# A nanobody against a Roseiflexus DUF1949 protein

The surface this nanobody covers is a helix and a neighbouring strand that runs into a loop, with aromatic side chains lying among charged ones. It belongs to a DUF1949 domain-containing protein from Roseiflexus.

Target sequence: MRAYDDAAKAVLTALPRTEKIARRRLLVTIPYAAYDQTQRLIAAHHGTVERKEFAVDVTLEVRLPEAHIAALSEALRQLTSGRASLR

Starting nanobody: QVQLQESGGGLVMTGGSLRLSCAVSGRTLDDYYIAWFRQAPGKEREFVSGMGWSTGRSYSADSVKDRFTISRDKTKNTVYLQMNSLKPEDTAVYYCAALDDNVNYPDRDQGGSMYWGQGTQVTVSS

The predicted pose of the binder on its target:
Amino acid sequence: MRAYDDAAKAVLTALPRTEKIARRRLLVTIPYAAYDQTQRLIAAHHGTVERKEFAVDVTLEVRLPEAHIAALSEALRQLTSGRASLR
Amino acid sequence: QVQLQESGGGLVMTGGSLRLSCAVSGRTLDDYYIAWFRQAPGKEREFVSGMGWSTGRSYSADSVKDRFTISRDKTKNTVYLQMNSLKPEDTAVYYCAALDDNVNYPDRDQGGSMYWGQGTQVTVSS
Repeated sequence: MRAYDDAAKAVLTALPRTEKIARRRLLVTIPYAAYDQTQRLIAAHHGTVERKEFAVDVTLEVRLPEAHIAALSEALRQLTSGRASLR
Repeated sequence: QVQLQESGGGLVMTGGSLRLSCAVSGRTLDDYYIAWFRQAPGKEREFVSGMGWSTGRSYSADSVKDRFTISRDKTKNTVYLQMNSLKPEDTAVYYCAALDDNVNYPDRDQGGSMYWGQGTQVTVSS
């Protein structure tokens, strides 16, 4: 009984905390024409939009898994012909 | 669904004025940003001026900020673009657009969060 419970605890304790997907916050700036598709791309990369600012361009405050940032950045570069900015 | 209809375009001489209207229907606008764009022949559609419906905060492109004023009448569900001191380079089809600015419901209609009117022609002659 105790040995079984201790083994289960050891397995759960041994799970690396670094396997959690780190999420990062960044600002995505795009032209208005890309507004709908950018939001779809963000969702496809498991991101969420937390704030929107509408000025000459659209700026979205986005939180998404760090592992997806490079892929999102490339997809936005292609969508906007290089006009997108991620910070 | 949000539906937009522009009106008020026409032919005007250099230095003249026009007021464009964008009548909006289908949904309350509390969570929308309403903006004017224009497209001249052979050019990309470009931002002109926009306004948050609830906040009244507005922005205008540098090329028009001293001449164009965006406003709204909440009782008529209508956004206006007052265009003064018009120049031949202002000649374009003018479109209004509504952008859903709500972060909690980014695709409420499942057809996107940006809606366009059909456009109204503005021609400025010398």

Every structure here, and every gain, loss or lack of change, is computed rather than measured. Residues are numbered sequentially along each chain, without an antibody scheme.

## Around the target's aromatic patch

What does Y33F do in CDR1, where the binder's Tyr33 rests against target Tyr32 and Phe54 and hydrogen-bonds to the Phe54 backbone?

It brings a large predicted gain, and this mutant becomes the current lead. Phe33 keeps only the packing against Phe54, and CDR3 gives up some hydrogen bonds. The contacts do not explain the gain, though the hydroxyl may have been costly to bury.

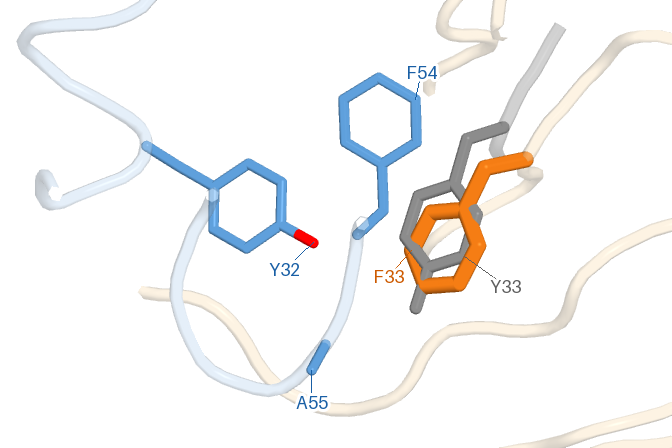
Y33F beside target Tyr32, Phe54 and Ala55, with the old side chain gray, the new one orange and target residues blue. Each close-up shows one of several predicted models, with close polar atoms joined by dashes; a bond that most other predictions lack is treated as absent in the text.

How does L99V fare, given that Leu99 in the binder's CDR3 touches target Tyr32, Tyr35 and Phe54?

It is predicted to impair binding greatly and is dropped. Val99 reaches the same rings and some CDR3 hydrogen bonds return, while binder Val103 leaves target Val49. The shorter valine probably fills the space between the rings less well.

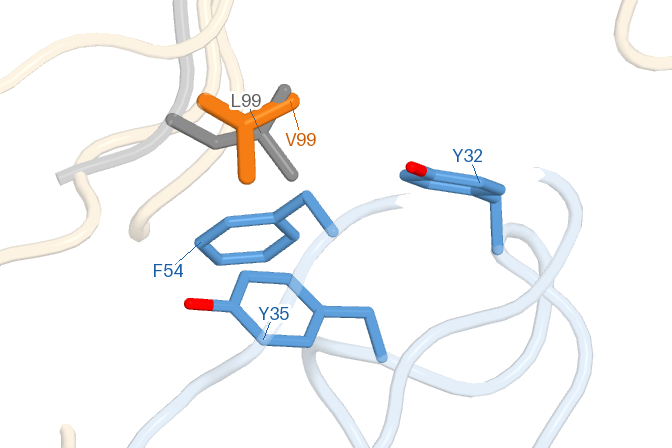
L99V with target Tyr32, Tyr35 and Phe54.

What happens when D101I replaces the binder's Asp101, which lies against target Phe54?

A large predicted loss follows. The nanobody takes a different pose, with Ile101 just grazing target Leu12, Leu15 and Glu19. The aspartate may help shape CDR3 for the original site.

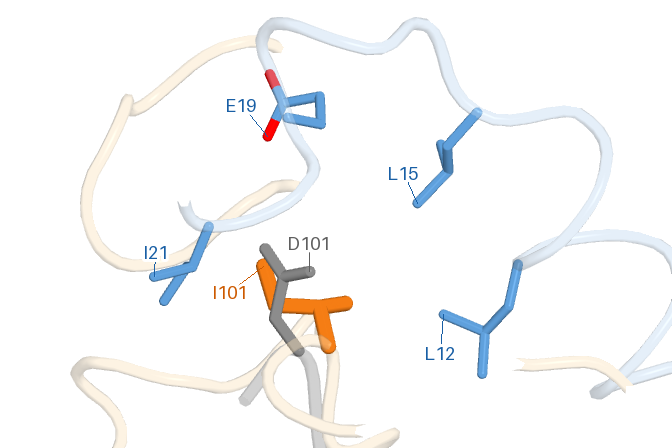
D101I near target Leu12, Leu15, Glu19 and Ile21, with the old binder laid onto the new pose.

## The helix, the strand and the loops facing them

What does G112D do where the binder's Gly112 lightly brushes target Tyr35, Asp36 and Gln39?

Predicted binding is about the same, so the current lead stays. Asp112 only skims Asp36 and Gln39, perhaps leaving its charge in solvent.

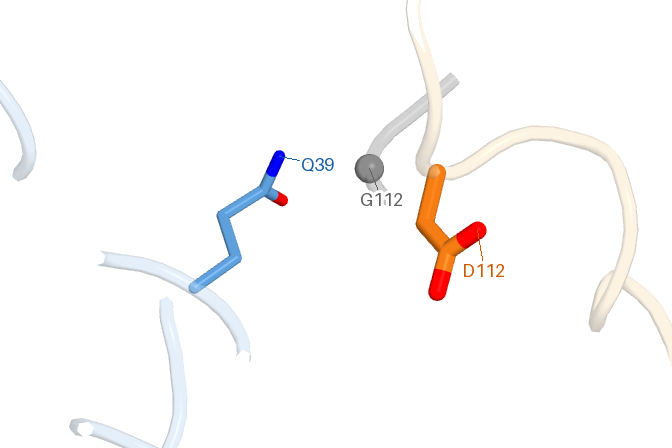
G112D near target Gln39, with the old binder laid onto the new pose.

What about G52Y with N104G, at binder positions that have no steady contact with the target?

The pair is predicted to improve binding, and both edits join the current lead. Tyr52 in CDR2 packs against target Phe54 and hydrogen-bonds to its backbone, while binder Asn102 regains a backbone hydrogen bond to target Lys52. Gly104 still has no steady partner. The tyrosine looks the likelier cause, but this mutant cannot separate the edits.

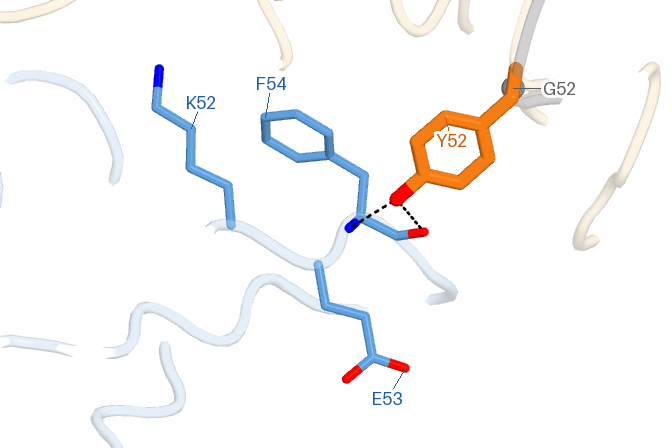
G52Y with target Lys52, Glu53 and Phe54.

How do F33W and G112H fare, when binder Phe33 touches target Phe54 and the backbone of binder Gly112 bonds to target Gln39?

Together they give a large predicted loss. The nanobody can no longer be placed reliably. Tryptophan may be too bulky for the aromatic patch, though either edit could be responsible.

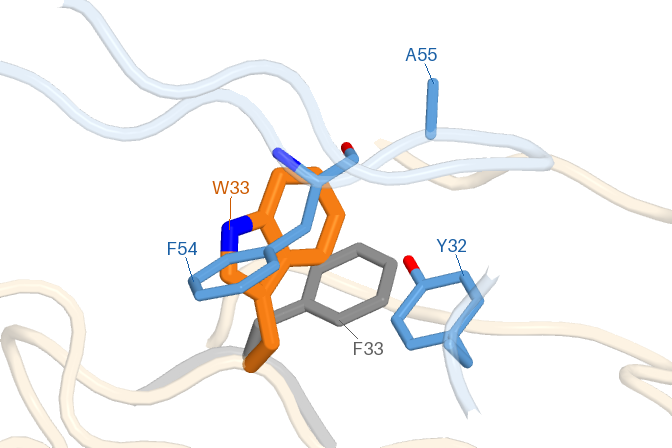
F33W with target Tyr32, Phe54 and Ala55, the mutant laid onto the earlier pose.

What comes of V103P with G111Y, where binder Val103 lies along target Val49 to Lys52 and binder Gly111 makes a backbone hydrogen bond to target Gln39?

The prediction hardly moves, and neither edit is kept. Pro103 touches only target Glu50, while Tyr111 leans on target Gln39 and Arg40. New packing on the helix may offset what is lost along the strand.

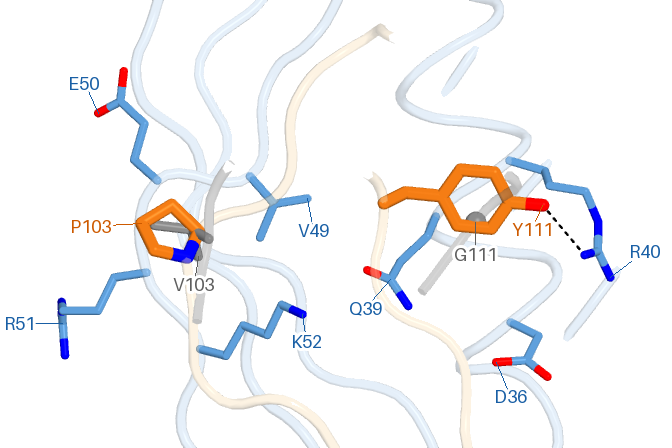
V103P and G111Y with target Asp36, Gln39, Arg40 and Val49 to Lys52.

What if G111Q and G112I replace both binder glycines whose backbones bond to target Gln39?

The predicted effect is neutral, and the current lead stands. Neither new residue holds a steady contact, which suggests that those hydrogen bonds contribute little.

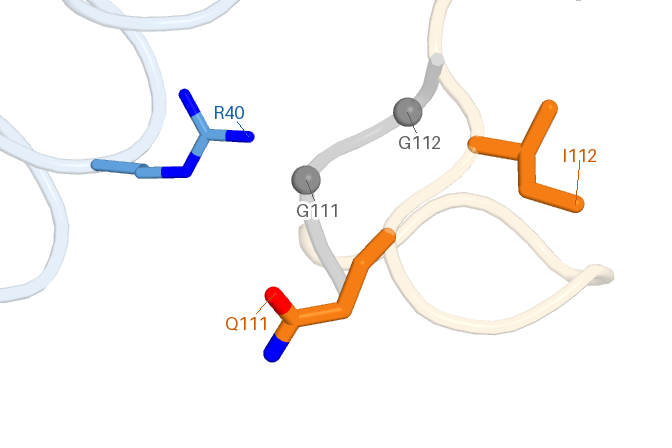
G111Q and G112I near target Arg40, with the old binder laid onto the new pose.

What do D100M and M114R do, given that binder Asp100 bonds through its backbone to target Lys52, while binder Met114 touches target Tyr35 and makes a backbone bond to target Asp36?

They are predicted to impair binding severely. No dependable pose emerges. Arginine may suit the face of Tyr35 poorly, or CDR3 may need Asp100 for its shape, but the effects cannot be separated.

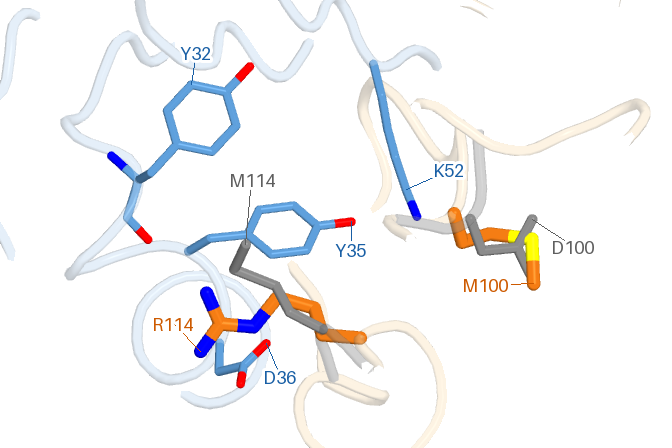
D100M and M114R with target Tyr32, Tyr35, Asp36 and Lys52, the mutant laid onto the earlier pose.

How does S113F fare where the binder's Ser113 now scarcely reaches target Asp36?

Predicted binding stays level, and serine is retained. Phe113 settles against target Asp36 and Arg40, but such charged neighbours probably offer a ring little hydrophobic burial.

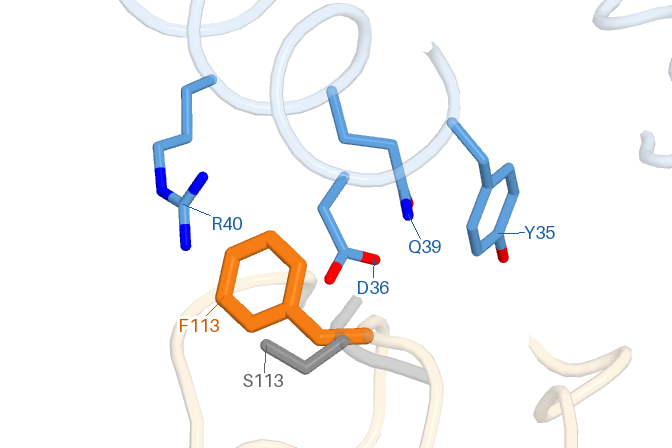
S113F with target Tyr35, Asp36, Gln39 and Arg40.

## CDR2 and CDR3 across the site

What happens when Y52G removes the binder tyrosine that packs against target Phe54 and bonds to its backbone?

The result is a large predicted loss, so Tyr52 stays. Gly52 makes no lasting contact, and the binder's framework Phe47 comes away from target Ala55. Because Gly104 is still present, this mutant isolates the tyrosine and supports crediting it with the earlier gain.

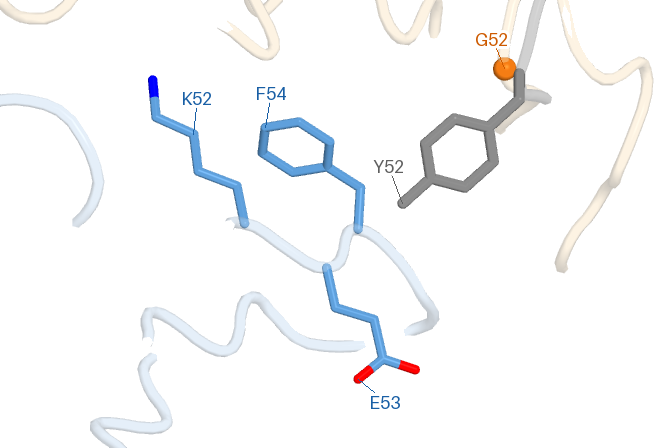
Y52G with target Lys52, Glu53 and Phe54.

What about Y52W with L99M, changing binder Tyr52 at target Phe54 and binder Leu99 among target Tyr32, Tyr35 and Phe54?

This pair is predicted to impair binding sharply. Trp52 keeps the hydrogen bond and touches target Glu53 and Phe54, but Met99 misses Tyr35, the pose shifts, and binder Phe47 loses target Ala55. Either new shape could be disturbing a close fit.

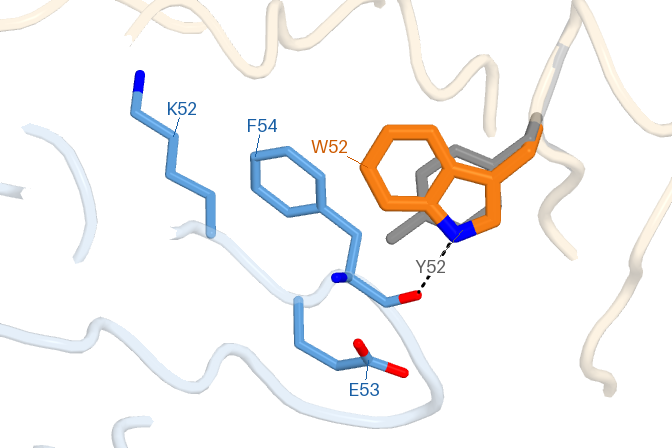
Y52W with target Lys52, Glu53 and Phe54.

How do Y59E and N102T fare, when binder Tyr59 rests on target Ala55 and binder Asn102 makes a backbone bond to target Lys52?

There is no clear predicted change, and neither is carried forward. Both contacts survive, though Glu59 sits near the like charge of target Glu53 and binder Val103 loses Lys52. In possible compensation, binder Arg57 forms a salt bridge with Glu53, binder Gly104 makes a backbone bond with target Val49, and binder Pro106 meets target Gln39.

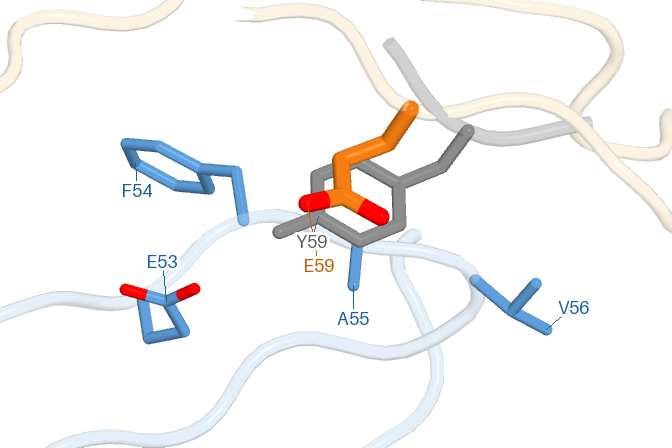
Y59E with target Glu53, Phe54, Ala55 and Val56.

What if Y52N and M114N replace binder Tyr52, at target Phe54, and binder Met114, at target Tyr35 and Asp36?

The predicted loss is large. Asn52 finds no steady partner, Asn114 only grazes Tyr35, the pose shifts, and binder Gly112 loses its bond to target Gln39. Asparagine is probably too short and polar to cover these rings, although each edit's share is unknown.

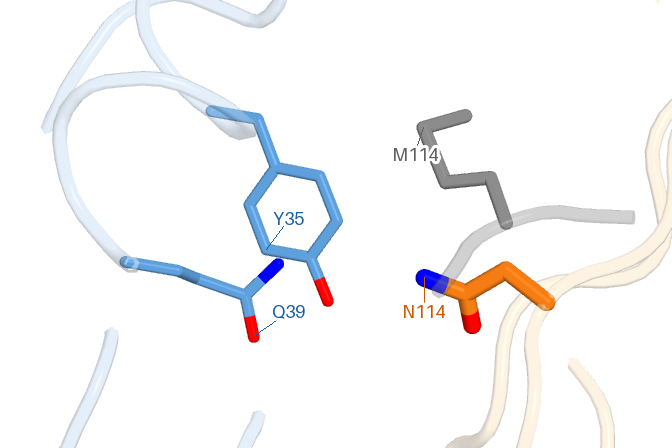
M114N near target Tyr35 and Gln39, with the old binder laid onto the new pose.

What does Y52H do, putting another ring where binder Tyr52 meets the side chain and backbone of target Phe54?

It is predicted to impair binding, and the current lead is unchanged. His52 keeps both interactions, but binder Phe47 again loses target Ala55. The smaller, more polar ring seems only a partial substitute for tyrosine.

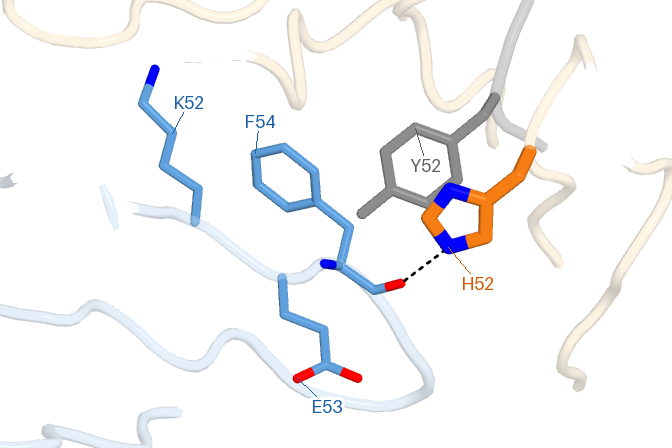
Y52H with target Lys52, Glu53 and Phe54.

What comes of S113Y with M114E, where binder Ser113 brushes target Asp36 and binder Met114 engages target Tyr35 and Asp36?

A large predicted loss rules the pair out. The mutant has no trustworthy pose. Glutamate would replace hydrophobic packing with a negative charge near Asp36. Since position 113 tolerates phenylalanine, M114E is the likelier cause, though it is not tested alone.

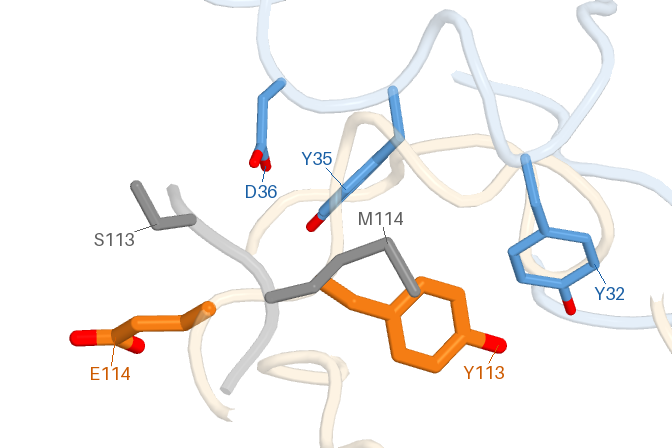
S113Y and M114E with target Tyr32, Tyr35 and Asp36, the mutant laid onto the earlier pose.

## The whole interface

The best design overall carries Y33F, G52Y and N104G. It shows a large predicted gain over the start, and its interface is modelled with confidence.

Final nanobody: QVQLQESGGGLVMTGGSLRLSCAVSGRTLDDYFIAWFRQAPGKEREFVSGMYWSTGRSYSADSVKDRFTISRDKTKNTVYLQMNSLKPEDTAVYYCAALDDNVGYPDRDQGGSMYWGQGTQVTVSS

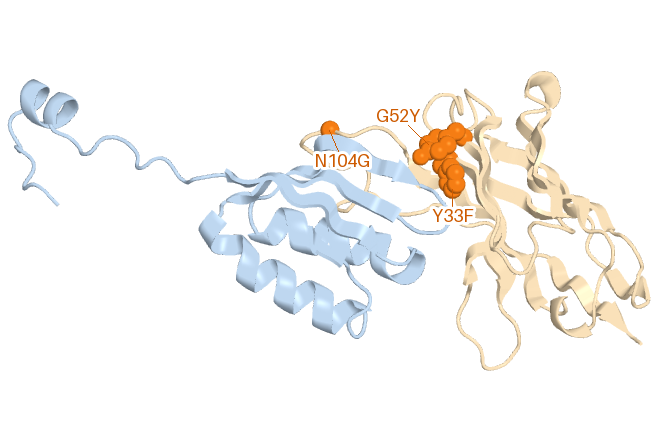
The final complex, with the target pale blue, the binder pale orange and side chains that differ from the start as orange spheres.

The predictions favor a closely fitted cover for target Tyr32, Tyr35 and Phe54. On the binder, that means phenylalanine over tyrosine at 33, tyrosine over histidine or glycine at 52, and leucine over valine at 99, alongside the unedited framework residues Phe37 and Phe47. They also favor keeping Asp101 and probably a hydrophobic Met114, although position 114 is only ever changed together with another.

The binder's positions 111 to 113, facing the polar part of the target helix, accept varied side chains without predicted benefit, as do 59, 102 and 103 in the pairs tried. The changes to avoid are shrinking the side chains at 52 or 99, putting isoleucine at 101 and, less certainly, placing tryptophan at 33 or 52 or a charged or polar residue at 114.